# Side-chain recognition between a nanobody and UPF0235 protein CMA63_03650

Target, the archaeal UPF0235 protein CMA63_03650: MTCRIAPICRLINGQVVWLNVALASCIQSTLDGAVLIDVEVLPGSKRQGIIGFNQWRGKLTVAVRAEARNGMANQAVVHVMATSLSLSTSKMHVVSGAKSRIKKVRIEGVHSDHLIEKITTLVEG

Starting nanobody (VHH), numbered sequentially along the chain: QVQLQESGGGLVQAGGSLRLSCAASGNTELLNVMGWYRQAPGKEREFVAAIARNGYAGYADSVKGRFTISRDNAKNTVYLQMNSLKPEDTAVYYCASNGGEYWGQGTQVTVSS

The predicted pose of the binder on its target:
């Protein structure tokens, strides 16, 4: 049986390290001290949250109840991510993909290593 | 589909160094994380190191400070620089991608004391 996951394959020792490296593929530090996250949005969902990580696309999967209208989905993504990560919504903005399910979210005031650790905990559950 | 080809294995004395390479071919735009695992005879395959396409790297505790993983995205190649080798590093080293979906055939590393 071949392991094909997002979420994490548990067949191999060092799964926490592998997950951290995999999640880092969707996270980029900026020169001005912010972090960018690549996100794939699932709109119109009954469940809200950071629900997984797609290793093939290198995107964090965020589910929102809001429909796929521009302003509604973008606001919902920011609120869901801020709540899930215990961060202020004032520090988060969609900076790319406003009309797309594939978005880039900028987060100020957080280090990428800390963010990777928080997301790892959420995905592991 | 992706094919992984390891090279650079061999016999080395304790304290020595080797550099492994893993070249990926095929649909390489599907690759995100590449890494190395190793398996000694009679033991389970264990994680060694991994690196994301953006250069973020992670290591098993047993190799931290001795091994360095790097990648050249233009060549779709991942390298493992292994320094200060110990006999317990003796194993077949496997290149792997995307959480173990793709594997190379392995390259033998033997460290003699």
């Amino acid at each position: 049986m071949t392991c094909r996951i997002a979420p994490i394959c548990r067949l191999i020792n060092g799964q926490v390290v592998w997950l951290n490296v995999a999640l880092a593929s969707c996270i980029q530090s900026t020169l001005d001290g912010a972090v960018l996250i690549d996100v794939e949005v699932l709109p119109g969902s009954k469940r809200q949250g950071i629900i997984g990580f797609n290793q093939w696309r290198g995107k964090l999967t965020v589910a929102v109840r809001a429909e796929a209208r521009n302003g509604m989905a973008n606001q919902a993504v920011v609120h869901v991510m801020a709540t899930s990560l215990s961060l202020s919504t004032s520090k988060m903005h969609v900076v790319s993909g406003a009309k797309s399910r594939i978005k880039k979210v900028r987060i100020e005031g957080v280090h990428s290593d800390h963010l990777i650790e928080k997301i790892t905990t959420l995905v592991e559950g | 589909q992706v094919q992984l080809q390891e090279s650079g294995g061999g016999l080395v004395q304790a304290g020595g160094s080797l550099r492994l390479s893993c070249a990926a071919s095929g649909n390489t735009e599907l690759l995100n994380v590449m890494g190395w695992y190793r398996q000694a005879p009679g033991k389970e395959r264990e994680f060694v190191a991994a690196i994301a396409r953006n250069g973020y790297a992670g290591y098993a505790d047993s190799v931290k400070g001795r091994f360095t993983i790097s990648r050249d995205n233009a060549k779709n190649t991942v390298y493992l620089q292994m320094n200060s080798l110990k006999p317990e590093d003796t194993a077949v080293y496997y290149c792997a991608s995307n959480g173990g979906e793709y594997w190379g055939q392995g390259t033998q590393v033997t460290v003699s004391s």

Every structure and binding outcome described here is a computer prediction, and none was measured.

## CDR1 and the loops beside it

The first variant was V33Y+R53T. In the starting binder, Val33 of CDR1 packed against the target's helical residues Trp18, Val21 and Ala22, while Arg53 of CDR2 grazed target Arg57. The pair was predicted to be deleterious, and no reliable bound structure emerged. Tyrosine may have been too bulky for valine's place against the helix, although neither mutation was tested alone.

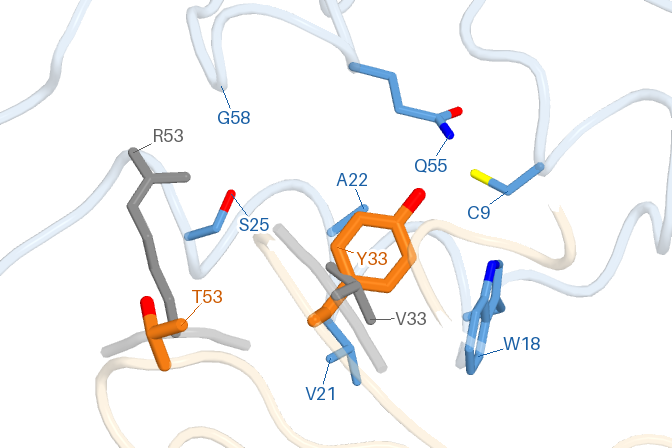
V33Y+R53T near target Trp18, Val21 and Ala22, with old side chains in gray, new ones in orange and target residues in blue. Only one of the repeated predictions is pictured each time, with dashes for its possible hydrogen bonds; the description keeps to bonds found in a majority of the models.

E29Y replaced a CDR1 glutamate that had no lasting contact with the target. It was predicted to be neutral, and the starting design remained the parent. The tyrosine found no steady partner either, and binder Tyr102 lost its packing on target Trp56.

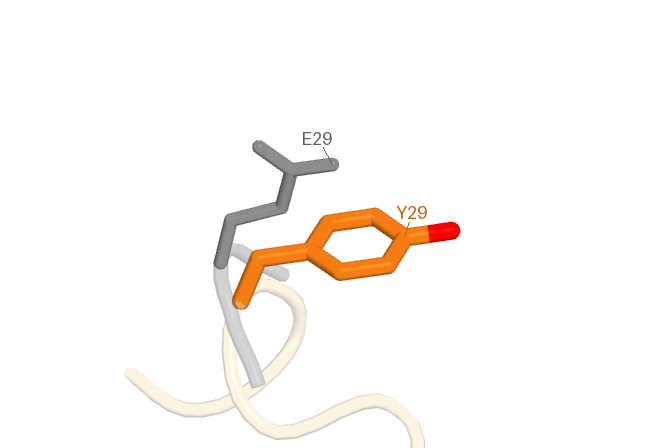
E29Y, with no target residue near enough to be drawn.

L30E+N32P altered two CDR1 residues. Leu30 had brushed target Trp56, and Asn32 had hydrogen-bonded to target Ser25 and the backbone of Gln55. The variant performed about as well as the parent in silico and was not kept. Glu30 only skimmed Trp56 and Arg57, while Pro32 rested on target Gly58. Asn32's hydrogen bonds thus appeared replaceable.

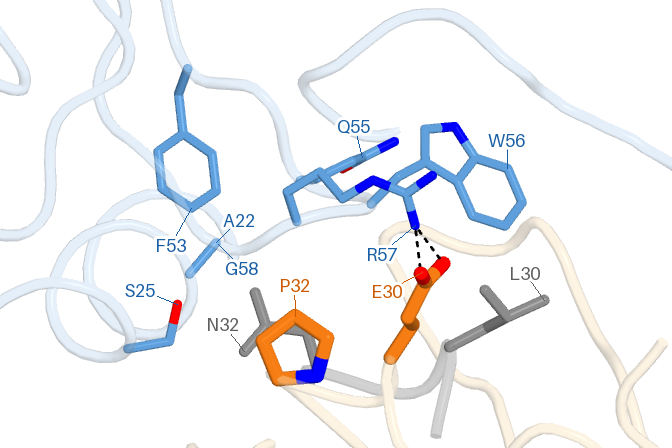
L30E+N32P beside target Ser25, Gln55, Trp56, Arg57 and Gly58.

In CDR3, G99L added a side chain where glycine had lightly touched target Trp18 and Gln55. Neither a gain nor a loss was predicted, so Gly99 stayed. Leucine packed against both residues, but the extra contact brought no evident benefit in this parent.

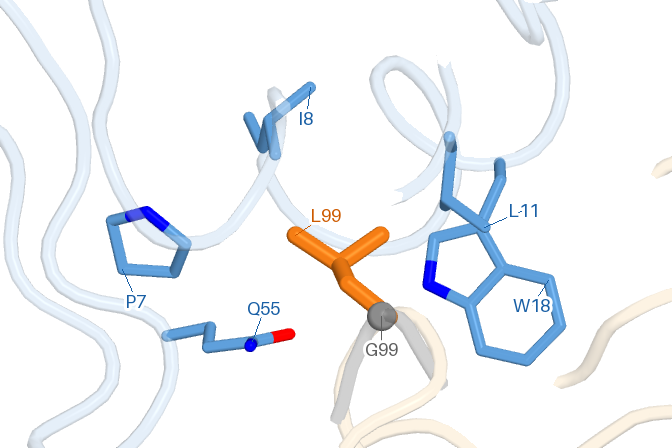
G99L with target Leu11, Trp18 and Gln55.

S97F enlarged a CDR3 serine at the fringe of target Trp18. It too was predicted to be neutral and was set aside. Phe97 packed on target Trp56 while binder Glu101 ceased to, so one contact may simply have replaced another.

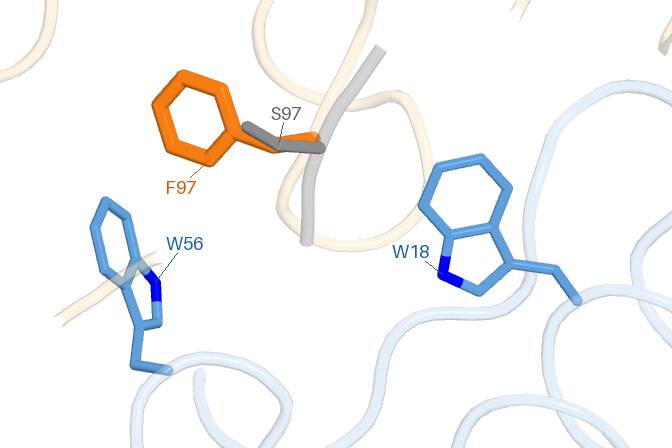
S97F with target Trp18 and Trp56.

Y56G+N98L+G99S spanned CDR2 and CDR3. Binder Tyr56 had lain against target Val21, Ala24 and Ile116. Asn98 and Gly99 had grazed target Trp18 and Gln55, with Asn98 also brushing Trp56. The variant underperformed in silico, and its position on the target was uncertain. Stripping the aromatic ring from a hydrophobic patch was a plausible cause, though the CDR3 mutations could have contributed.

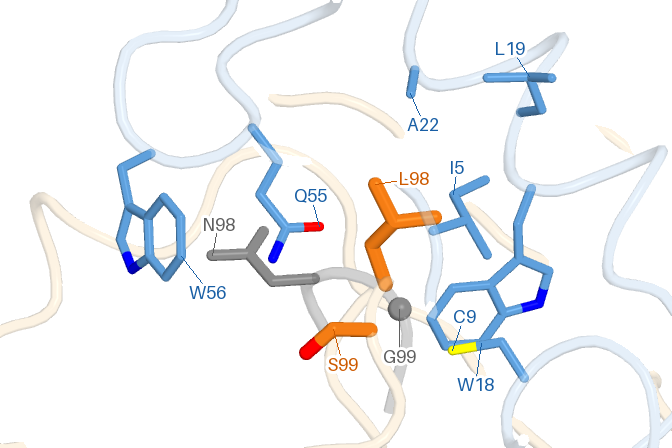
N98L and G99S of this variant near target Trp18, Gln55 and Trp56.

L30G removed the CDR1 side chain that had brushed target Trp56. The prediction was essentially unchanged, and the parent was retained. Glycine made similarly faint contact, suggesting that Leu30 contributed little at this stage.

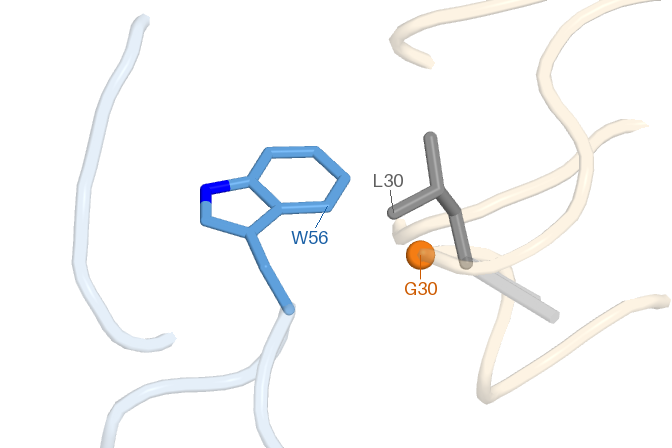
L30G next to target Trp56.

E29Y+N32I again replaced the unengaged Glu29, this time together with Asn32, the hydrogen-bonding partner of target Ser25 and Gln55. The combination gave a predicted gain and became the parent. Ile32 packed on target Gly58, while Tyr29 still had no steady contact. Since E29Y alone had been neutral, the gain probably came from isoleucine or from the pairing. A glycine leaves its backbone exposed for a nonpolar group to cover, but proline had also reached Gly58 in a neutral variant, so that contact was not a full explanation.

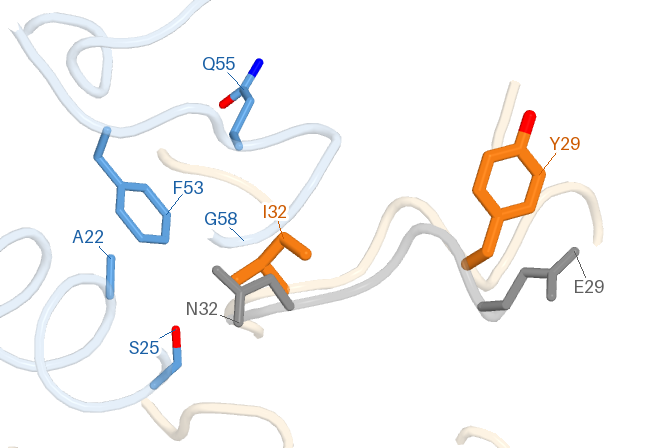
E29Y+N32I with target Ser25, Gln55 and Gly58.

## CDR2 at the end of the target helix

N54V replaced a CDR2 asparagine that hydrogen-bonded to the backbone of target Ala24. The result was a predicted loss, and Asn54 stayed. Valine made only glancing contact with Ala24, and binder Ala52 no longer packed on target Ser25. Backbone groups at the end of a helix often need polar partners, a role that valine's side chain cannot fill.

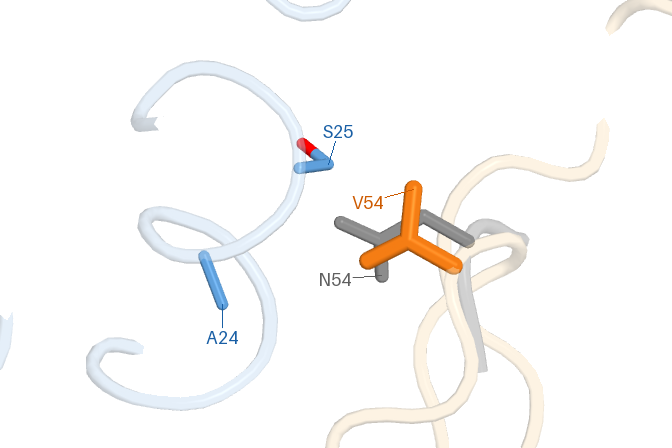
N54V beside target Ala24 and Ser25.

A52N lengthened the nearby alanine, which packed on target Ser25. This variant outperformed the parent in silico and took its place. Asn52 hydrogen-bonded to the backbone of target Val21 and packed against Val21 and Ser25. A compact amide seemed to suit the site by supplying both kinds of interaction. Binder Asn54 lost its bond to Ala24, so that particular bond was apparently dispensable once Asn52 was present.

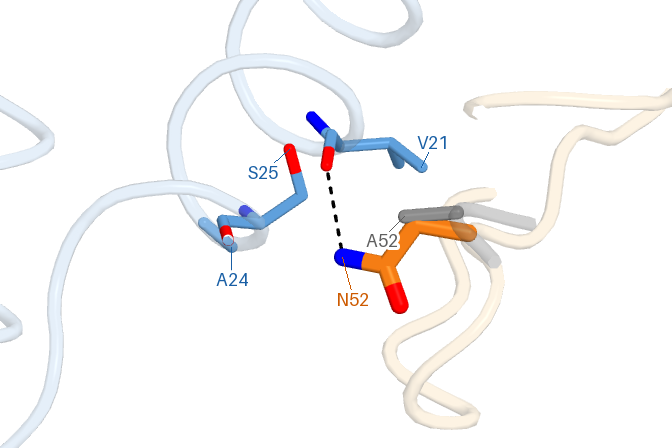
A52N against target Val21, Ala24 and Ser25.

M34L+R53N+N98G changed all three CDRs. Met34 had grazed target Trp18 and Arg53 had grazed target Arg57, whereas Asn98 by now packed on target Gln55 and bonded to it through the binder's backbone. The variant was predicted to be beneficial, and all three mutations were carried forward. The new residues made only faint contacts: Leu34 with Trp18, Asn53 with Ser25, and Gly98 with Trp18 and Gln55. Elsewhere, binder Tyr29 settled on target Trp56 and binder Gly99 lost a backbone bond to Gln55. The loops may have rearranged favorably, but no single mutation could be credited.

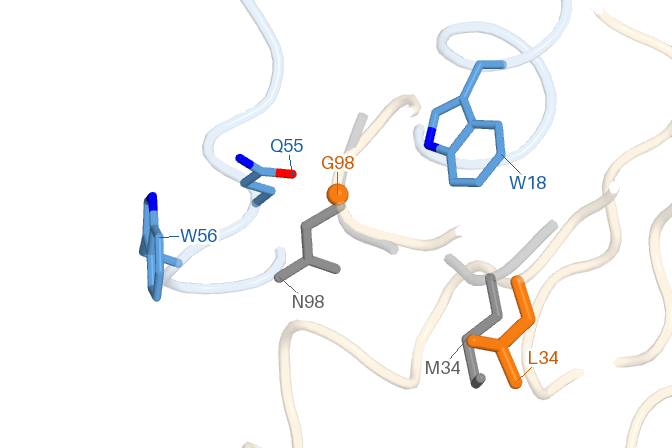
M34L and N98G of this variant near target Trp18, Gln55 and Trp56.

Y29F+N52D made two chemically small changes. Tyr29 now lay against target Trp56, Arg57 and Gly58, and Asn52 held its backbone bond to target Val21 along with its packing on Val21 and Ser25. A large loss was predicted, with no dependable model of the complex. Aspartate normally cannot donate a hydrogen bond, and its charge could have been unwelcome beside a backbone carbonyl. The missing tyrosine hydroxyl may also have mattered.

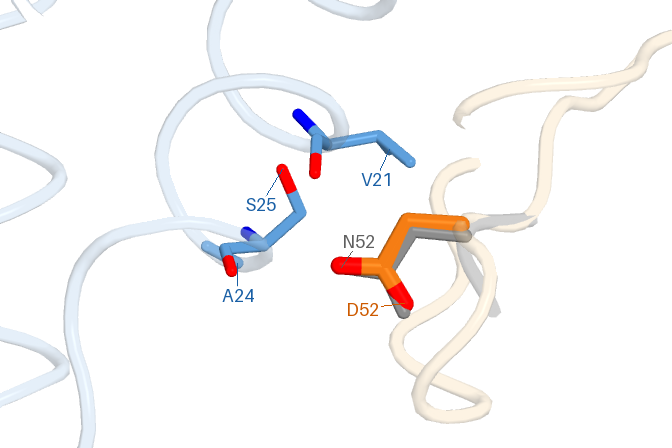
N52D of this variant, overlaid on the parent's pose, with target Val21, Ala24 and Ser25.

## CDR3 and the face of the helix

G100V+E101T changed adjacent CDR3 residues. Gly100 had been in marginal contact with target Trp18, and Glu101 with target Arg4 and Gln55. The pair brought a predicted gain and was adopted. Thr101 hydrogen-bonded to Gln55, while Val100 had no persistent partner. A short hydroxyl side chain may have met the glutamine better than the long carboxylate did, although valine could also have helped by restricting the loop.

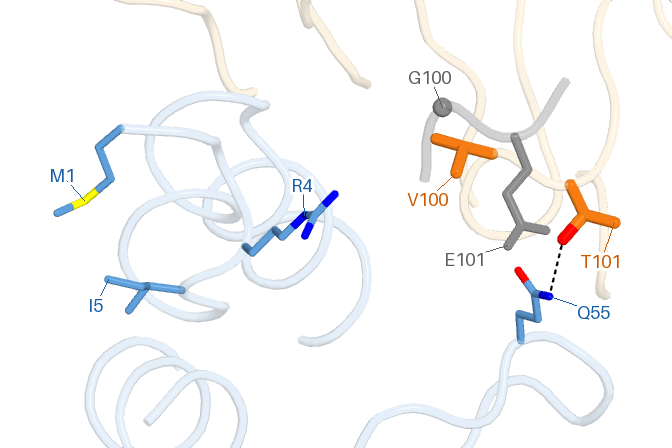
G100V+E101T near target Arg4, Ile5 and Gln55.

Y56L+T101H replaced two hydrogen-bonding residues. Binder Tyr56 bonded to target Asn20 and packed on Val21 and Ala24, and Thr101 bonded to target Gln55. The variant underperformed by a wide margin in silico. Leu56 preserved the packing and His101 still bonded to Gln55, but the link to Asn20 was gone. This pointed to tyrosine's combination of ring and hydroxyl, consistent with the earlier variant containing Y56G, though a cost from histidine could not be excluded.

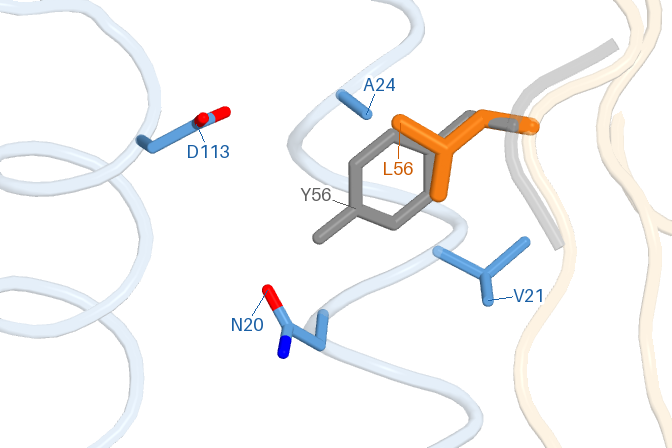
Y56L of this variant with target Asn20, Val21, Ala24 and Asp113.

V33K+N52I altered Val33, seated on target Trp18, Val21 and Ala22, and Asn52, bonded to the Val21 backbone. It was predicted to be strongly deleterious, and the binder could not be placed with confidence. Lysine put a long, charged side chain at a nonpolar site, while isoleucine removed a hydrogen-bonding amide. Either could have been responsible, and both readings agreed with the earlier variants at these positions.

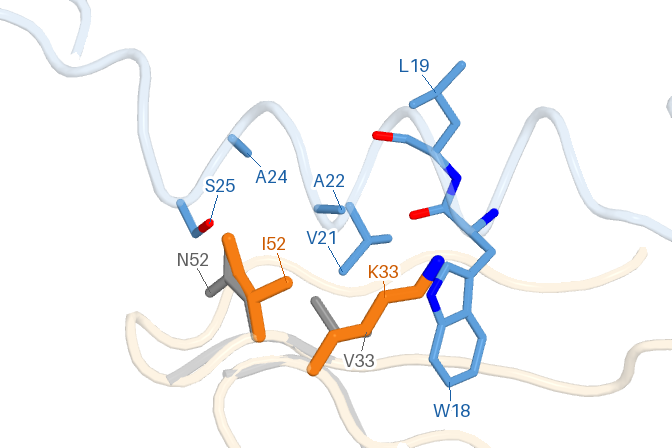
V33K+N52I, overlaid on the parent's pose, with target Trp18, Val21, Ala22 and Ser25.

A50I enlarged a CDR2 alanine that packed on target Trp18 and Val21. This single mutation produced a large predicted loss and left no well-defined binding mode. Isoleucine is hydrophobic like those partners, so size was the likelier problem: there seemed to be little room beyond a methyl group.

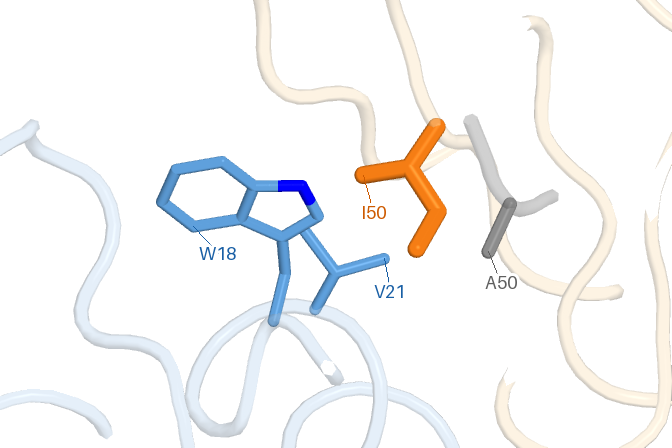
A50I against target Trp18 and Val21.

G99L was then revisited in the remodelled CDR3, where Gly99 once more made a backbone hydrogen bond to target Gln55. This time it was predicted to be beneficial, and the variant became the parent. Leu99 kept that bond and packed on target Phe53 and Gln55. Binder Gly98 also gained a backbone bond to target Trp18, and binder Val100 packed on the same tryptophan. The intervening mutations had probably positioned the loop so that leucine could reach Phe53, showing how a once neutral substitution can depend on its surroundings.

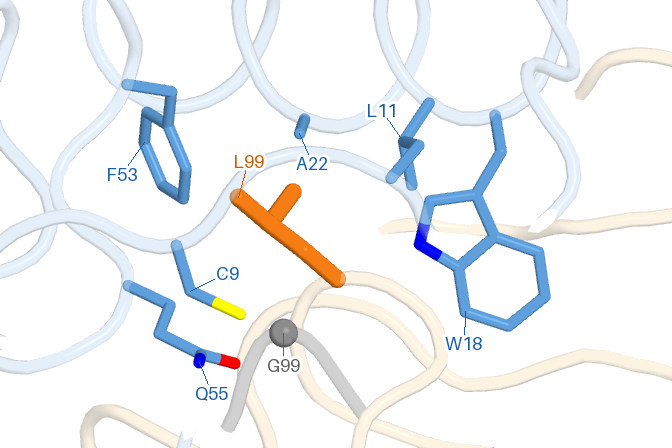
G99L among target Leu11, Trp18, Phe53 and Gln55.

## CDR1 residues flanking the contacts

L31I swapped one isomer for another at a CDR1 position with no stable target contact. The variant underperformed in silico and was dropped. Ile31 was equally unengaged, but binder Tyr29 lost its packing on target Trp56 and Arg57, and binder Leu30 lost its packing on Gln55. Branching closer to the backbone may have reshaped the loop and displaced these neighbors.

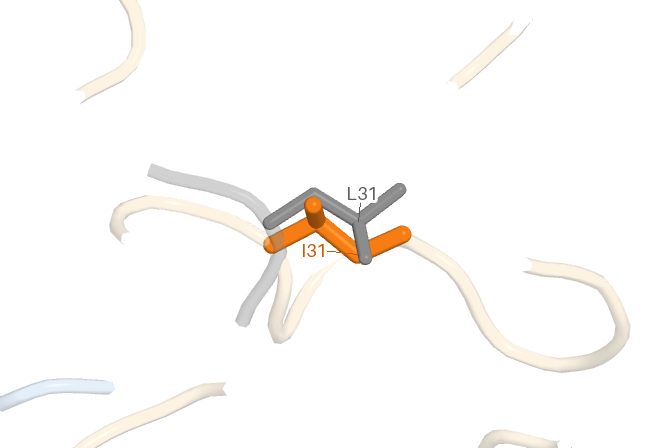
L31I, with no target residue close enough to be shown.

G35L placed a side chain at the end of CDR1, where glycine had just reached target Trp18. It was predicted to be highly deleterious, and the parent stood. Leu35 packed on Trp18, but binder Val33 and Tyr37 no longer did, and binder Tyr56 lost its bond to target Asn20. New hydrogen bonds, from binder Tyr37 to target Trp18 and Asn13 and from the backbone of binder Arg45 to Asn13, did not compensate. Leucine probably took up space that the tryptophan needed and shifted the interface.

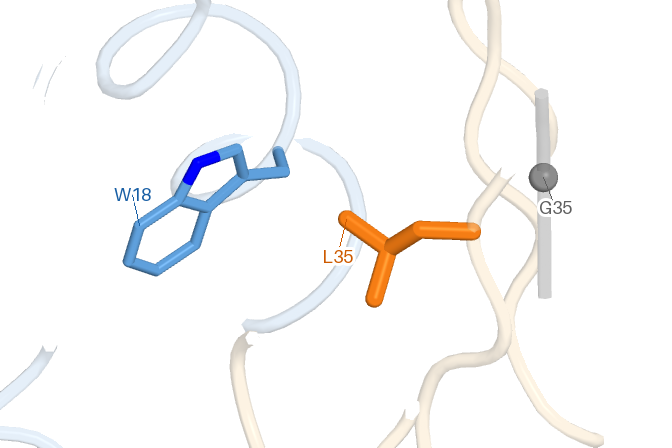
G35L next to target Trp18.

## The assembled interface

The best design was the parent established by the second G99L variant, carrying E29Y+N32I+M34L+A52N+R53N+N98G+G99L+G100V+E101T. It far outperformed the starting nanobody in silico, and its interface was modelled with confidence.

Final sequence: QVQLQESGGGLVQAGGSLRLSCAASGNTYLLIVLGWYRQAPGKEREFVAAINNNGYAGYADSVKGRFTISRDNAKNTVYLQMNSLKPEDTAVYYCASGLVTYWGQGTQVTVSS

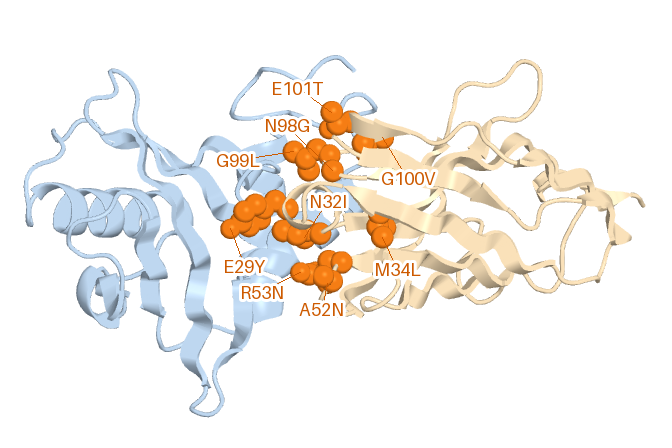
The final complex, with the target in pale blue, the binder in pale orange and side chains that differ from the start as orange spheres.

The predictions favored a close, largely nonpolar fit around target Trp18 and Val21. Binder Val33, Tyr37, Phe47, Ala50, Ala96 and Val100 surrounded the tryptophan, and the Gly98 backbone hydrogen-bonded to it. Small residues were preferred at the heart of this site, with glycine at 35, alanine at 50 and probably valine at 33.

Along the same helix, the predictions favored side chains that both packed and hydrogen-bonded: binder Asn52 at target Val21 and Ser25, and binder Tyr56 at target Asn20, Val21 and Ala24. On the target loop from Gln55 to Arg57 and its flanking strands, they favored an aromatic Tyr29 against Trp56, Arg57 and Gly58, a hydrophobic Leu99 against Phe53 and Gln55, and a small polar Thr101 bonded to Gln55. Binder Leu30 added packing on this loop, apparently supported by Leu31.

The clearest changes to avoid, according to the predictions, were added bulk at binder positions 35 and 50, valine at 54 and isoleucine at 31. Variants with several mutations also argued, less directly, against a large or charged residue at 33, loss of the amide at 52 and loss of the tyrosine at 56.